The target is an oxidoreductase-like domain-containing protein from Comamonadaceae: MATPARAVDGESAQQMFLALQQRAANAGITLRNPPPEPTTCCGRGCNGCVWEGFLDAAEYWRQEALLQLQG

The starting binder is a nanobody of 123 residues: EVQLVESGGGLVQPGRSLTLSCAASGFTSHYDLLGWYRQAPGKQRELVAAIFRERIDYADSVKGRFTISRDNAKNSIYLQMNSLRPEDTALYYCAKGYGYPGGPWSERAMTYWGQGTQVTVSS

The two are predicted to dock like this:
Amino acid sequence: MATPARAVDGESAQQMFLALQQRAANAGITLRNPPPEPTTCCGRGCNGCVWEGFLDAAEYWRQEALLQLQG
Amino acid sequence: EVQLVESGGGLVQPGRSLTLSCAASGFTSHYDLLGWYRQAPGKQRELVAAIFRERIDYADSVKGRFTISRDNAKNSIYLQMNSLRPEDTALYYCAKGYGYPGGPWSERAMTYWGQGTQVTVSS
């Protein structure tokens, strides 16, 4: 399978998580749990930065996962 | 839905102590950046203390007096406030955002906020 790209939204993040988790499972490698997807309303004080923070953390997770999988 | 609930605020005399608590569903991610902010009347909201994994940051004005701690079993963080001063009077907020190594610790990174608990330090 091709290496999944950096996520740009919630849908591409979930697709990326699943792809790398599947590769890790096939290789017998345990990955750290990815960051949880934000909810639409982040309680009190929600702002537009919630998705930016999530996607940045998801990219860090992706890079760590790829390093573990490259061996 | 993530909810943050602060408690422990009140009216206290200068020099006394208070402990604030913040309970939340979902302090389970290795990517949780957690913190306490405060806002006094007529002032901008400011960082008090933040914690990400084993790293902690304090505002200069509270270093040595305030301590942030985390209890993962109770999904809670705490702010122990000692040697309270009148200038510590503010509405104190618990906040959560996405953290990662090398990532920002700014207020903009905090995406979930509680309702706040009032701390008043007065004679």

Numbering runs sequentially along each chain, without an antibody scheme. The target site combines a proline-rich loop, R32 to T40, with a helical surface bearing V50, G53, A57, the acidic E52 and D56, and the aromatic F54, Y60 and W61. The nanobody meets it mainly through its CDR1 and CDR3 loops. All structures, gains and losses described here are computed estimates, not measurements. Each trial modifies the best design so far, called the working design, and only swaps that improve on it carry forward.

Trial 1 combines Y31→F in CDR1 with P101→Y in CDR3. Y31 nestles among target R32, P34, P35, A57 and W61, while P101 rests on target Y60. The variant is predicted to bind less tightly than the working design. Its position on the target is uncertain, so contacts cannot show which swap is responsible.

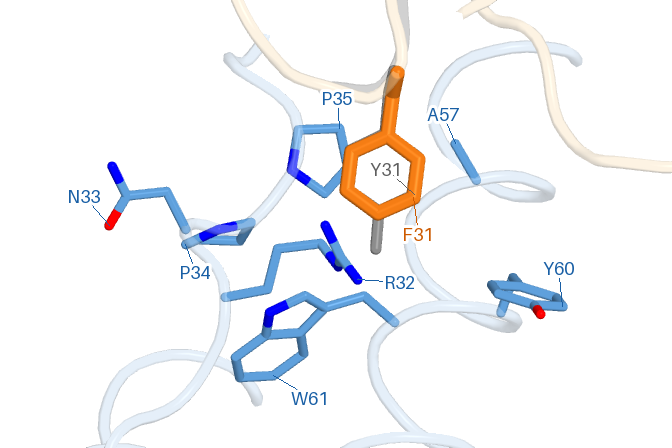
Y31→F is overlaid on the earlier pose near target R32, P34 and W61, with the old side chain gray, the new one orange and target residues blue. Each close-up shows one of several predicted models, with close polar atoms joined by dashes; a bond that most other predictions lack is treated as absent in the text.

Trial 2 makes Y31→P alone, at the same junction of target loop and helix. With proline installed, the nanobody is expected to be a far inferior binder. No reliable pose emerges. Proline probably cannot span the surface that tyrosine covers, and it may also distort CDR1.

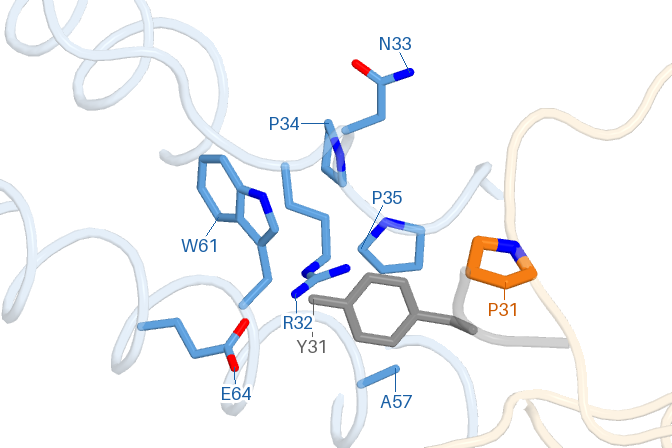
Y31→P is overlaid on the earlier pose near target P34, P35 and W61.

Trial 3 pairs F27→Y in CDR1 with T111→V in CDR3. F27 has no steady contact, and T111 touches target V50. The predicted consequence is strengthened binding, and both swaps enter the working design. Y27 has no steady partner yet, while V111 still meets V50. Binder Y112 trades target V50 for T40, and binder Q115 leaves target R44. Replacing threonine's hydroxyl with a methyl plausibly suits the nonpolar V50, but neither swap is isolated.

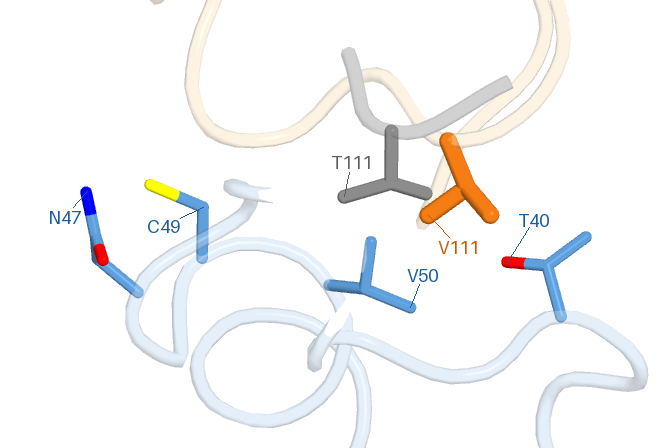
T111→V appears beside target C49 and V50.

Trial 4 makes R108→H and Y112→F in CDR3. R108 forms a salt bridge with target E52, while Y112 hydrogen-bonds to target T39 and touches T40. In the model, the pair makes the nanobody bind much worse. H108 lies against target C49, and F112 has no lasting contact. Losing both polar attachments is the likely cause.

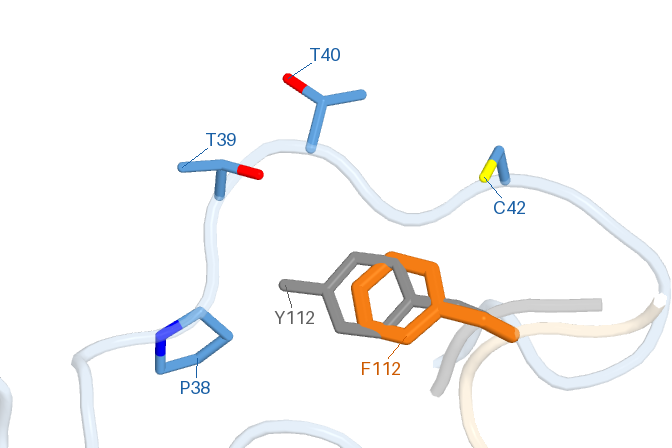
Y112→F appears beside target T39 and T40.

Trial 5 introduces S29→G and P101→A, whose original side chains touch target P36 and Y60, respectively. The swaps are predicted to render the binder far less sticky. It cannot be placed reliably, but both swaps remove contact surface and may loosen their loops.

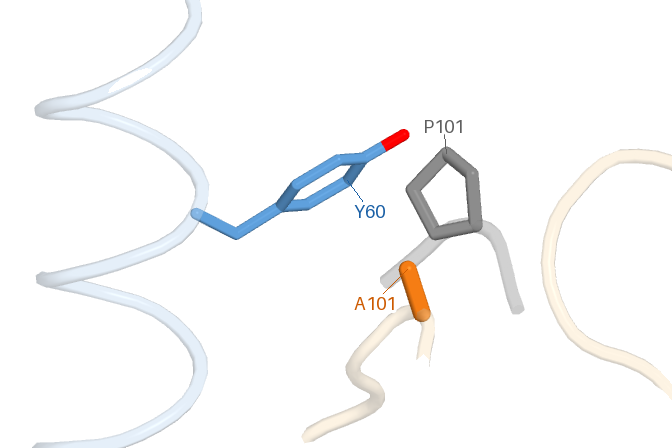
P101→A is shown with target Y60.

Trial 6 combines Y98→F with P101→G. P101 meets target Y60. Y98, in CDR3, lies against target P35, P36, P38, G53, F54 and A57 and hydrogen-bonds to the P36 backbone. This variant is computed to bind much less tightly, with no dependable pose. Phenylalanine lacks the hydroxyl that presumably makes that bond, and glycine adds flexibility, so either could contribute.

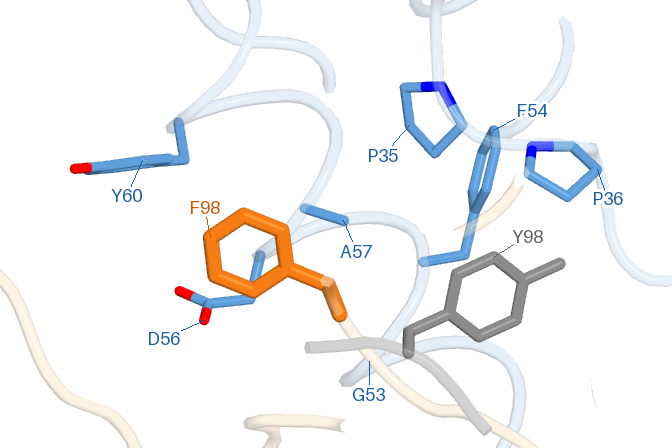
Y98→F is shown among target P35, P36, F54 and A57.

Trial 7 makes R108→I and Y112→N, replacing the partners of target E52 and of T39 and T40. With these installed, the modelled binder is markedly inferior, and its placement is unresolved. Isoleucine cannot form a salt bridge, and asparagine, though polar, is probably too short to stand in for tyrosine.

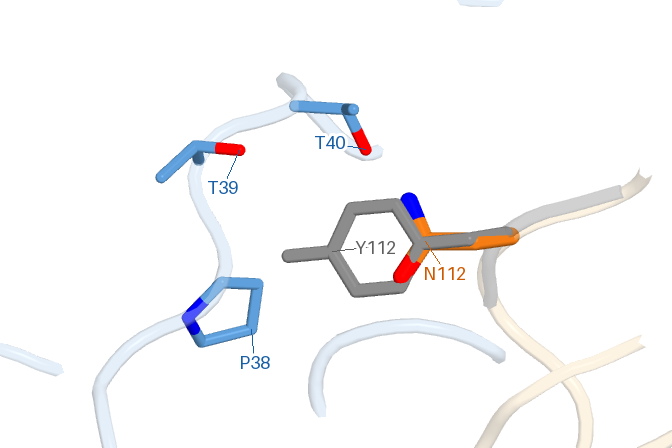
Y112→N is overlaid on the earlier pose beside target P38, T39 and T40.

Trial 8 makes A109→Y at a CDR3 position with no steady target contact. The computed consequence is stronger binding, and Y109 joins the working design. It lies across target E52, G53 and D56 and hydrogen-bonds to D56. The gain belongs to this swap alone. Because G53 has no side chain, it probably leaves room for a ring to settle against the helix while the hydroxyl reaches the neighbouring acid.

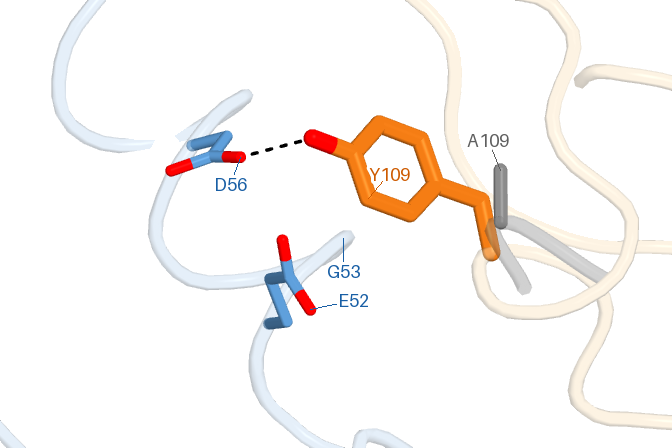
A109→Y is shown with target E52, G53 and D56.

Trial 9 applies R108→S to the residue that touches and pairs with target E52. This swap is predicted to make the nanobody bind far worse. No trustworthy pose results, but short, neutral serine probably lacks both the reach and the charge that E52 favors. Arginine's removal could likewise explain much of trials 4 and 7.

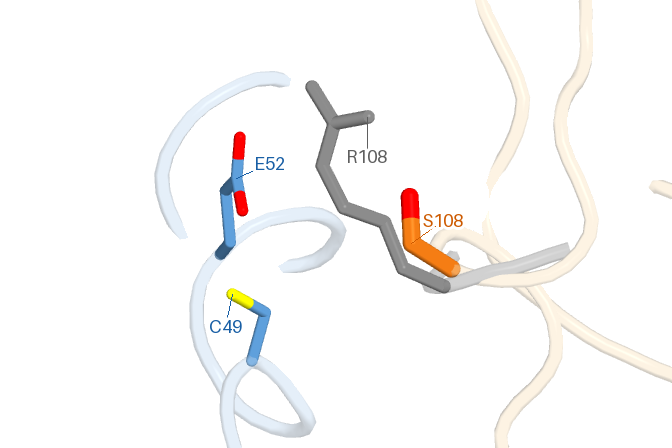
R108→S is overlaid on the earlier pose near target C49 and E52.

Trial 10 pairs S29→L with Y100→R. S29 touches target P36, and Y100, in CDR3, covers target D56, A57 and Y60. The swaps render the modelled binder much less sticky, leaving its contacts undetermined. Leucine may crowd P36, and arginine may replace the ring poorly despite the negative charge nearby.

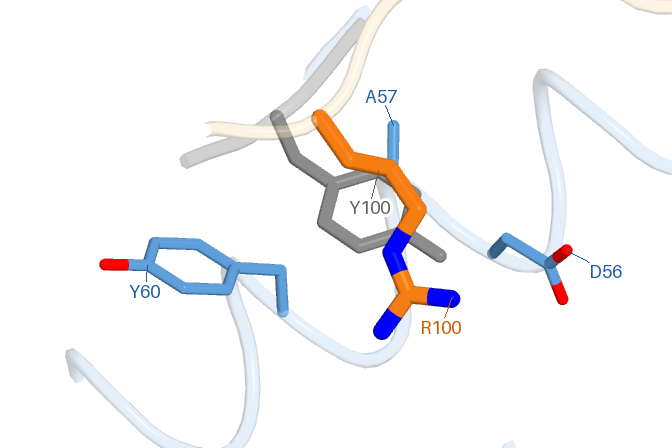
Y100→R is overlaid on the earlier pose near target D56, A57 and Y60.

Trial 11 combines H30→Y with Y100→F. H30, in CDR1, touches and hydrogen-bonds to target R32, while Y100 covers target D56, A57 and Y60. The variant is predicted to bind more tightly and becomes the working design. Y30 rests against R32 without the hydrogen bond, and F100 keeps the old contacts, suggesting that the hydroxyl there is dispensable. Binder R53 also no longer sits close to target R32. Better packing or reduced charge repulsion could help, though the credit cannot be divided between the swaps.

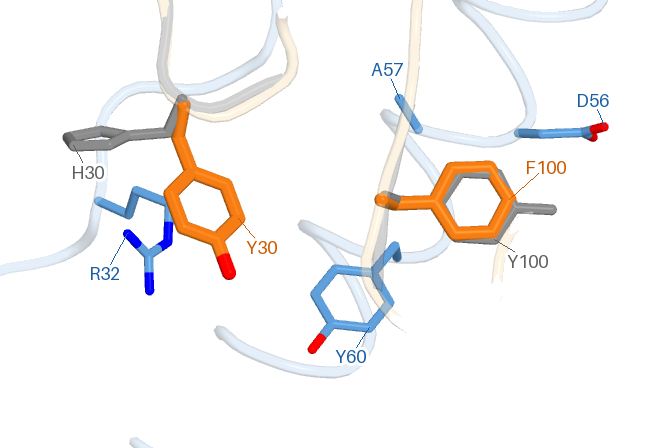
Y100→F and H30→Y are shown with target R32, D56, A57 and Y60.

Trial 12 makes Y31→H and Y109→W. Y31 bridges the target's loop and helix, and Y109 covers target E52 and G53 while bonding to D56. With both installed, the binder is expected to prove greatly inferior. No firm pose is found. Histidine is smaller and more polar, and tryptophan bulkier, so aromatic character alone seems insufficient in at least one position.

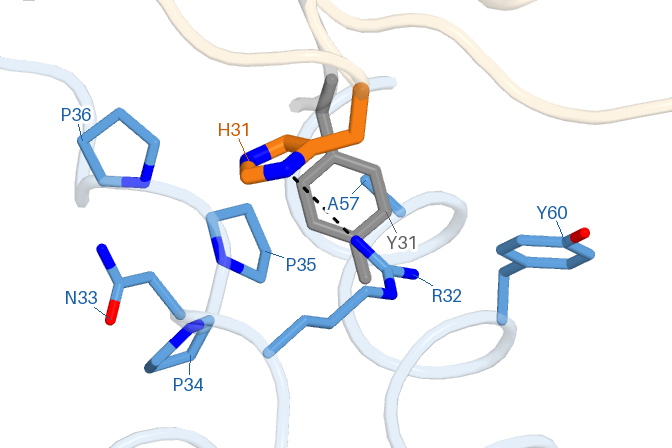
Y31→H appears among target R32, P34, P35 and A57.

Trial 13 introduces Y98→W and P101→S. Y98 sits between the target's prolines and helix, and P101 meets target Y60. The predicted consequence is severely weakened binding, without a credible pose. Tryptophan may be too large for that space, while serine gives up proline's ring.

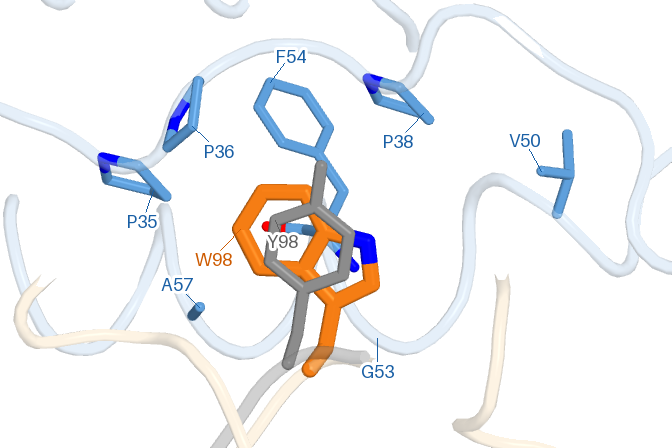
Y98→W is overlaid on the earlier pose among target P35, P36, P38 and F54.

Trial 14 applies Y109→N and Y112→S to the tyrosines that hydrogen-bond to target D56 and T39, respectively. By computation, the swaps make the nanobody bind much worse. Its new contacts are unknown, but small polar groups probably reproduce neither the reach nor the packing of tyrosine.

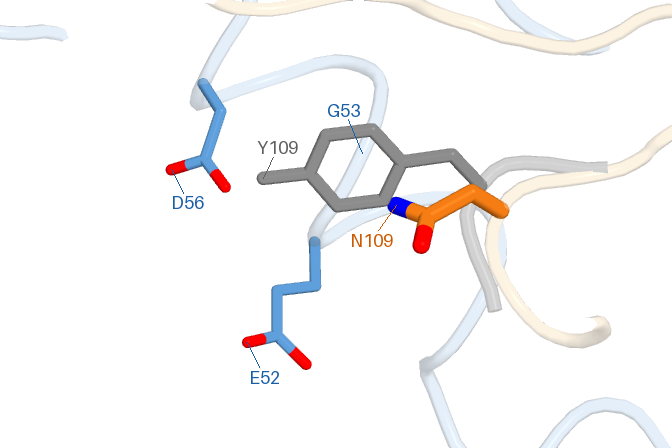
Y109→N appears beside target E52, G53 and D56.

Trial 15 pairs Y30→D with R108→N. Y30 leans on target R32, and R108 pairs with target E52. The swaps are expected to leave the binder far less sticky. D30 forms a salt bridge with R32, but N108 finds no steady partner, and the pose shifts. Binder Y31 gains a hydrogen bond to target E64 while losing P34 and A57, binder S29 leaves target P36, and binder F52 reaches target A57. The new salt bridge apparently cannot offset what is lost.

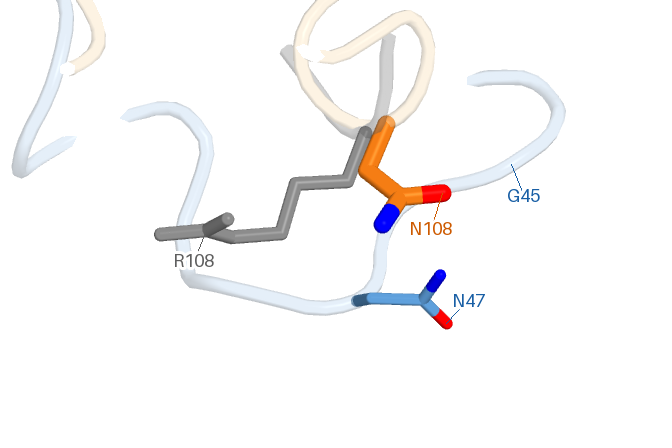
R108→N is shown near target G45 and N47, with the old binder overlaid on the new pose.

Trial 16 makes Y27→F and P101→G. In the working design, Y27 now touches target P36, and P101 still meets target Y60. This variant is predicted to bind far less tightly and has no settled pose. Glycine may destabilize CDR3, so the result does not establish that Y27 needs its hydroxyl.

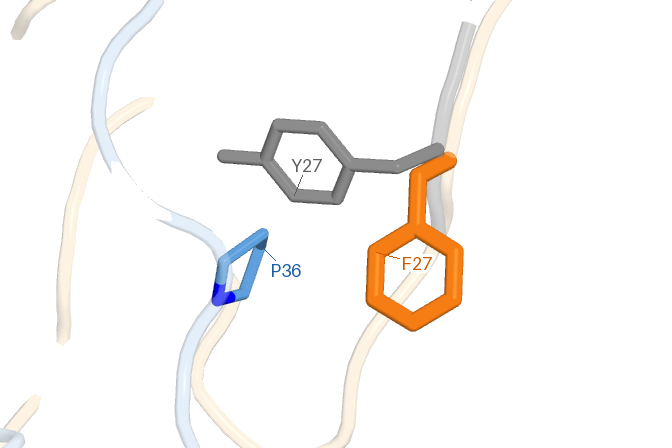
Y27→F is shown with target P36.

Trial 17 combines Y30→D and P101→Y, replacing the rings that contact target R32 and Y60. With these installed, the modelled binder is inferior. D30 again forms a salt bridge with R32, and Y101 keeps contact with Y60. Binder Y31 hydrogen-bonds to target E64, but binder R53 comes close to target R32 again. That repulsion, or the loss of either original side chain, may outweigh the added bonds.

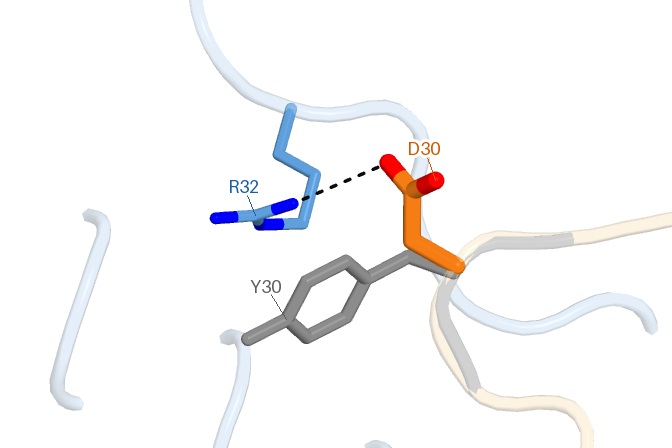
Y30→D is shown with target R32.

Trial 18 makes F100→L and P101→V, at neighbours that together cover target D56, A57 and Y60. The expected consequence is greatly weakened binding, and the pose is uncertain. Both replacements are nonpolar, which suggests that this patch depends on shape as well as hydrophobicity.

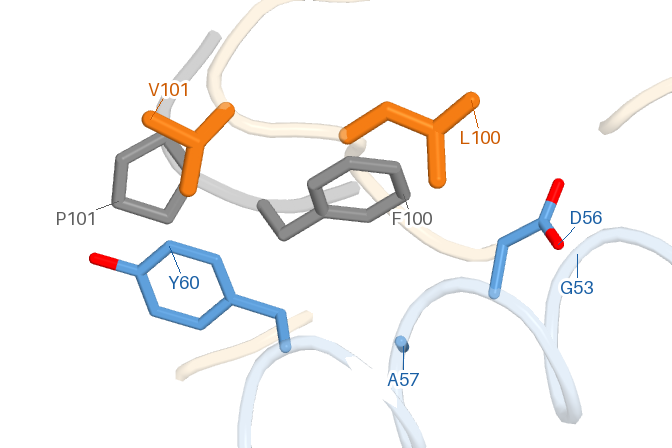
F100→L and P101→V are overlaid on the earlier pose near target D56, A57 and Y60.

Trial 19 makes P101→Q alone, opposite target Y60. The swap is predicted to render the binder much less sticky. Although no reliable pose explains the loss, it belongs to this position. Proline probably both shapes CDR3 and presents a ring to Y60. Tyrosine may preserve some of that packing, consistent with the milder losses in trials 1 and 17.

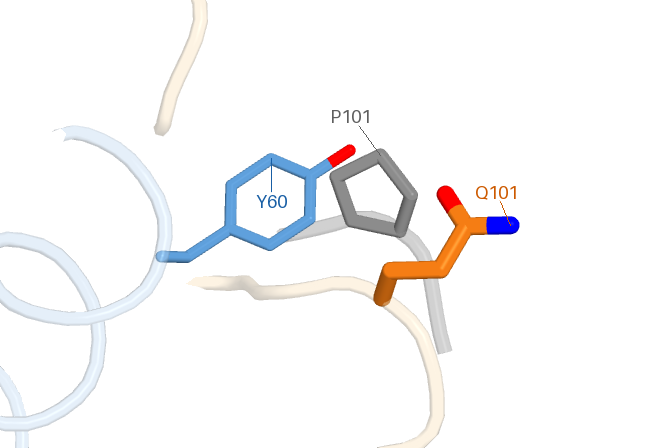
P101→Q is shown with target Y60.

The best design overall carries F27→Y, H30→Y, Y100→F, A109→Y and T111→V, and is predicted to bind far better than the start: EVQLVESGGGLVQPGRSLTLSCAASGYTSYYDLLGWYRQAPGKQRELVAAIFRERIDYADSVKGRFTISRDNAKNSIYLQMNSLRPEDTALYYCAKGYGFPGGPWSERYMVYWGQGTQVTVSS

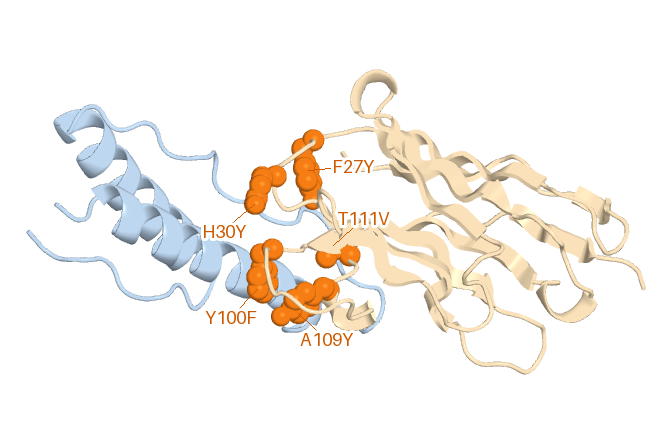
The final complex shows the target in pale blue and the binder in pale orange, with side chains that differ from the start as orange spheres.

For this target, the predictions favor a binder that lays rings across the loop and helix and secures them with polar bonds. Binder Y31 and Y98 make the broadest contacts, each spanning both elements. Along the helix, the preferred binder has arginine at 108 for target E52, tyrosine at 109 for target G53 and D56, and an aromatic residue at 100 followed by proline at 101 for target Y60. Around these, it places Y30 on target R32, Y27 and the small S29 on target P36, nonpolar V111 on target V50, and Y112 within hydrogen-bonding reach of target T39.

Single swaps support the choices at binder positions 31, 101, 108 and 109, while the others rest on paired swaps and modelled contacts. The predictions argue against removing the charge at 108, replacing the proline at 101, shortening the contact tyrosines, or treating aromatic residues as interchangeable. They also caution against giving up established packing for a new salt bridge.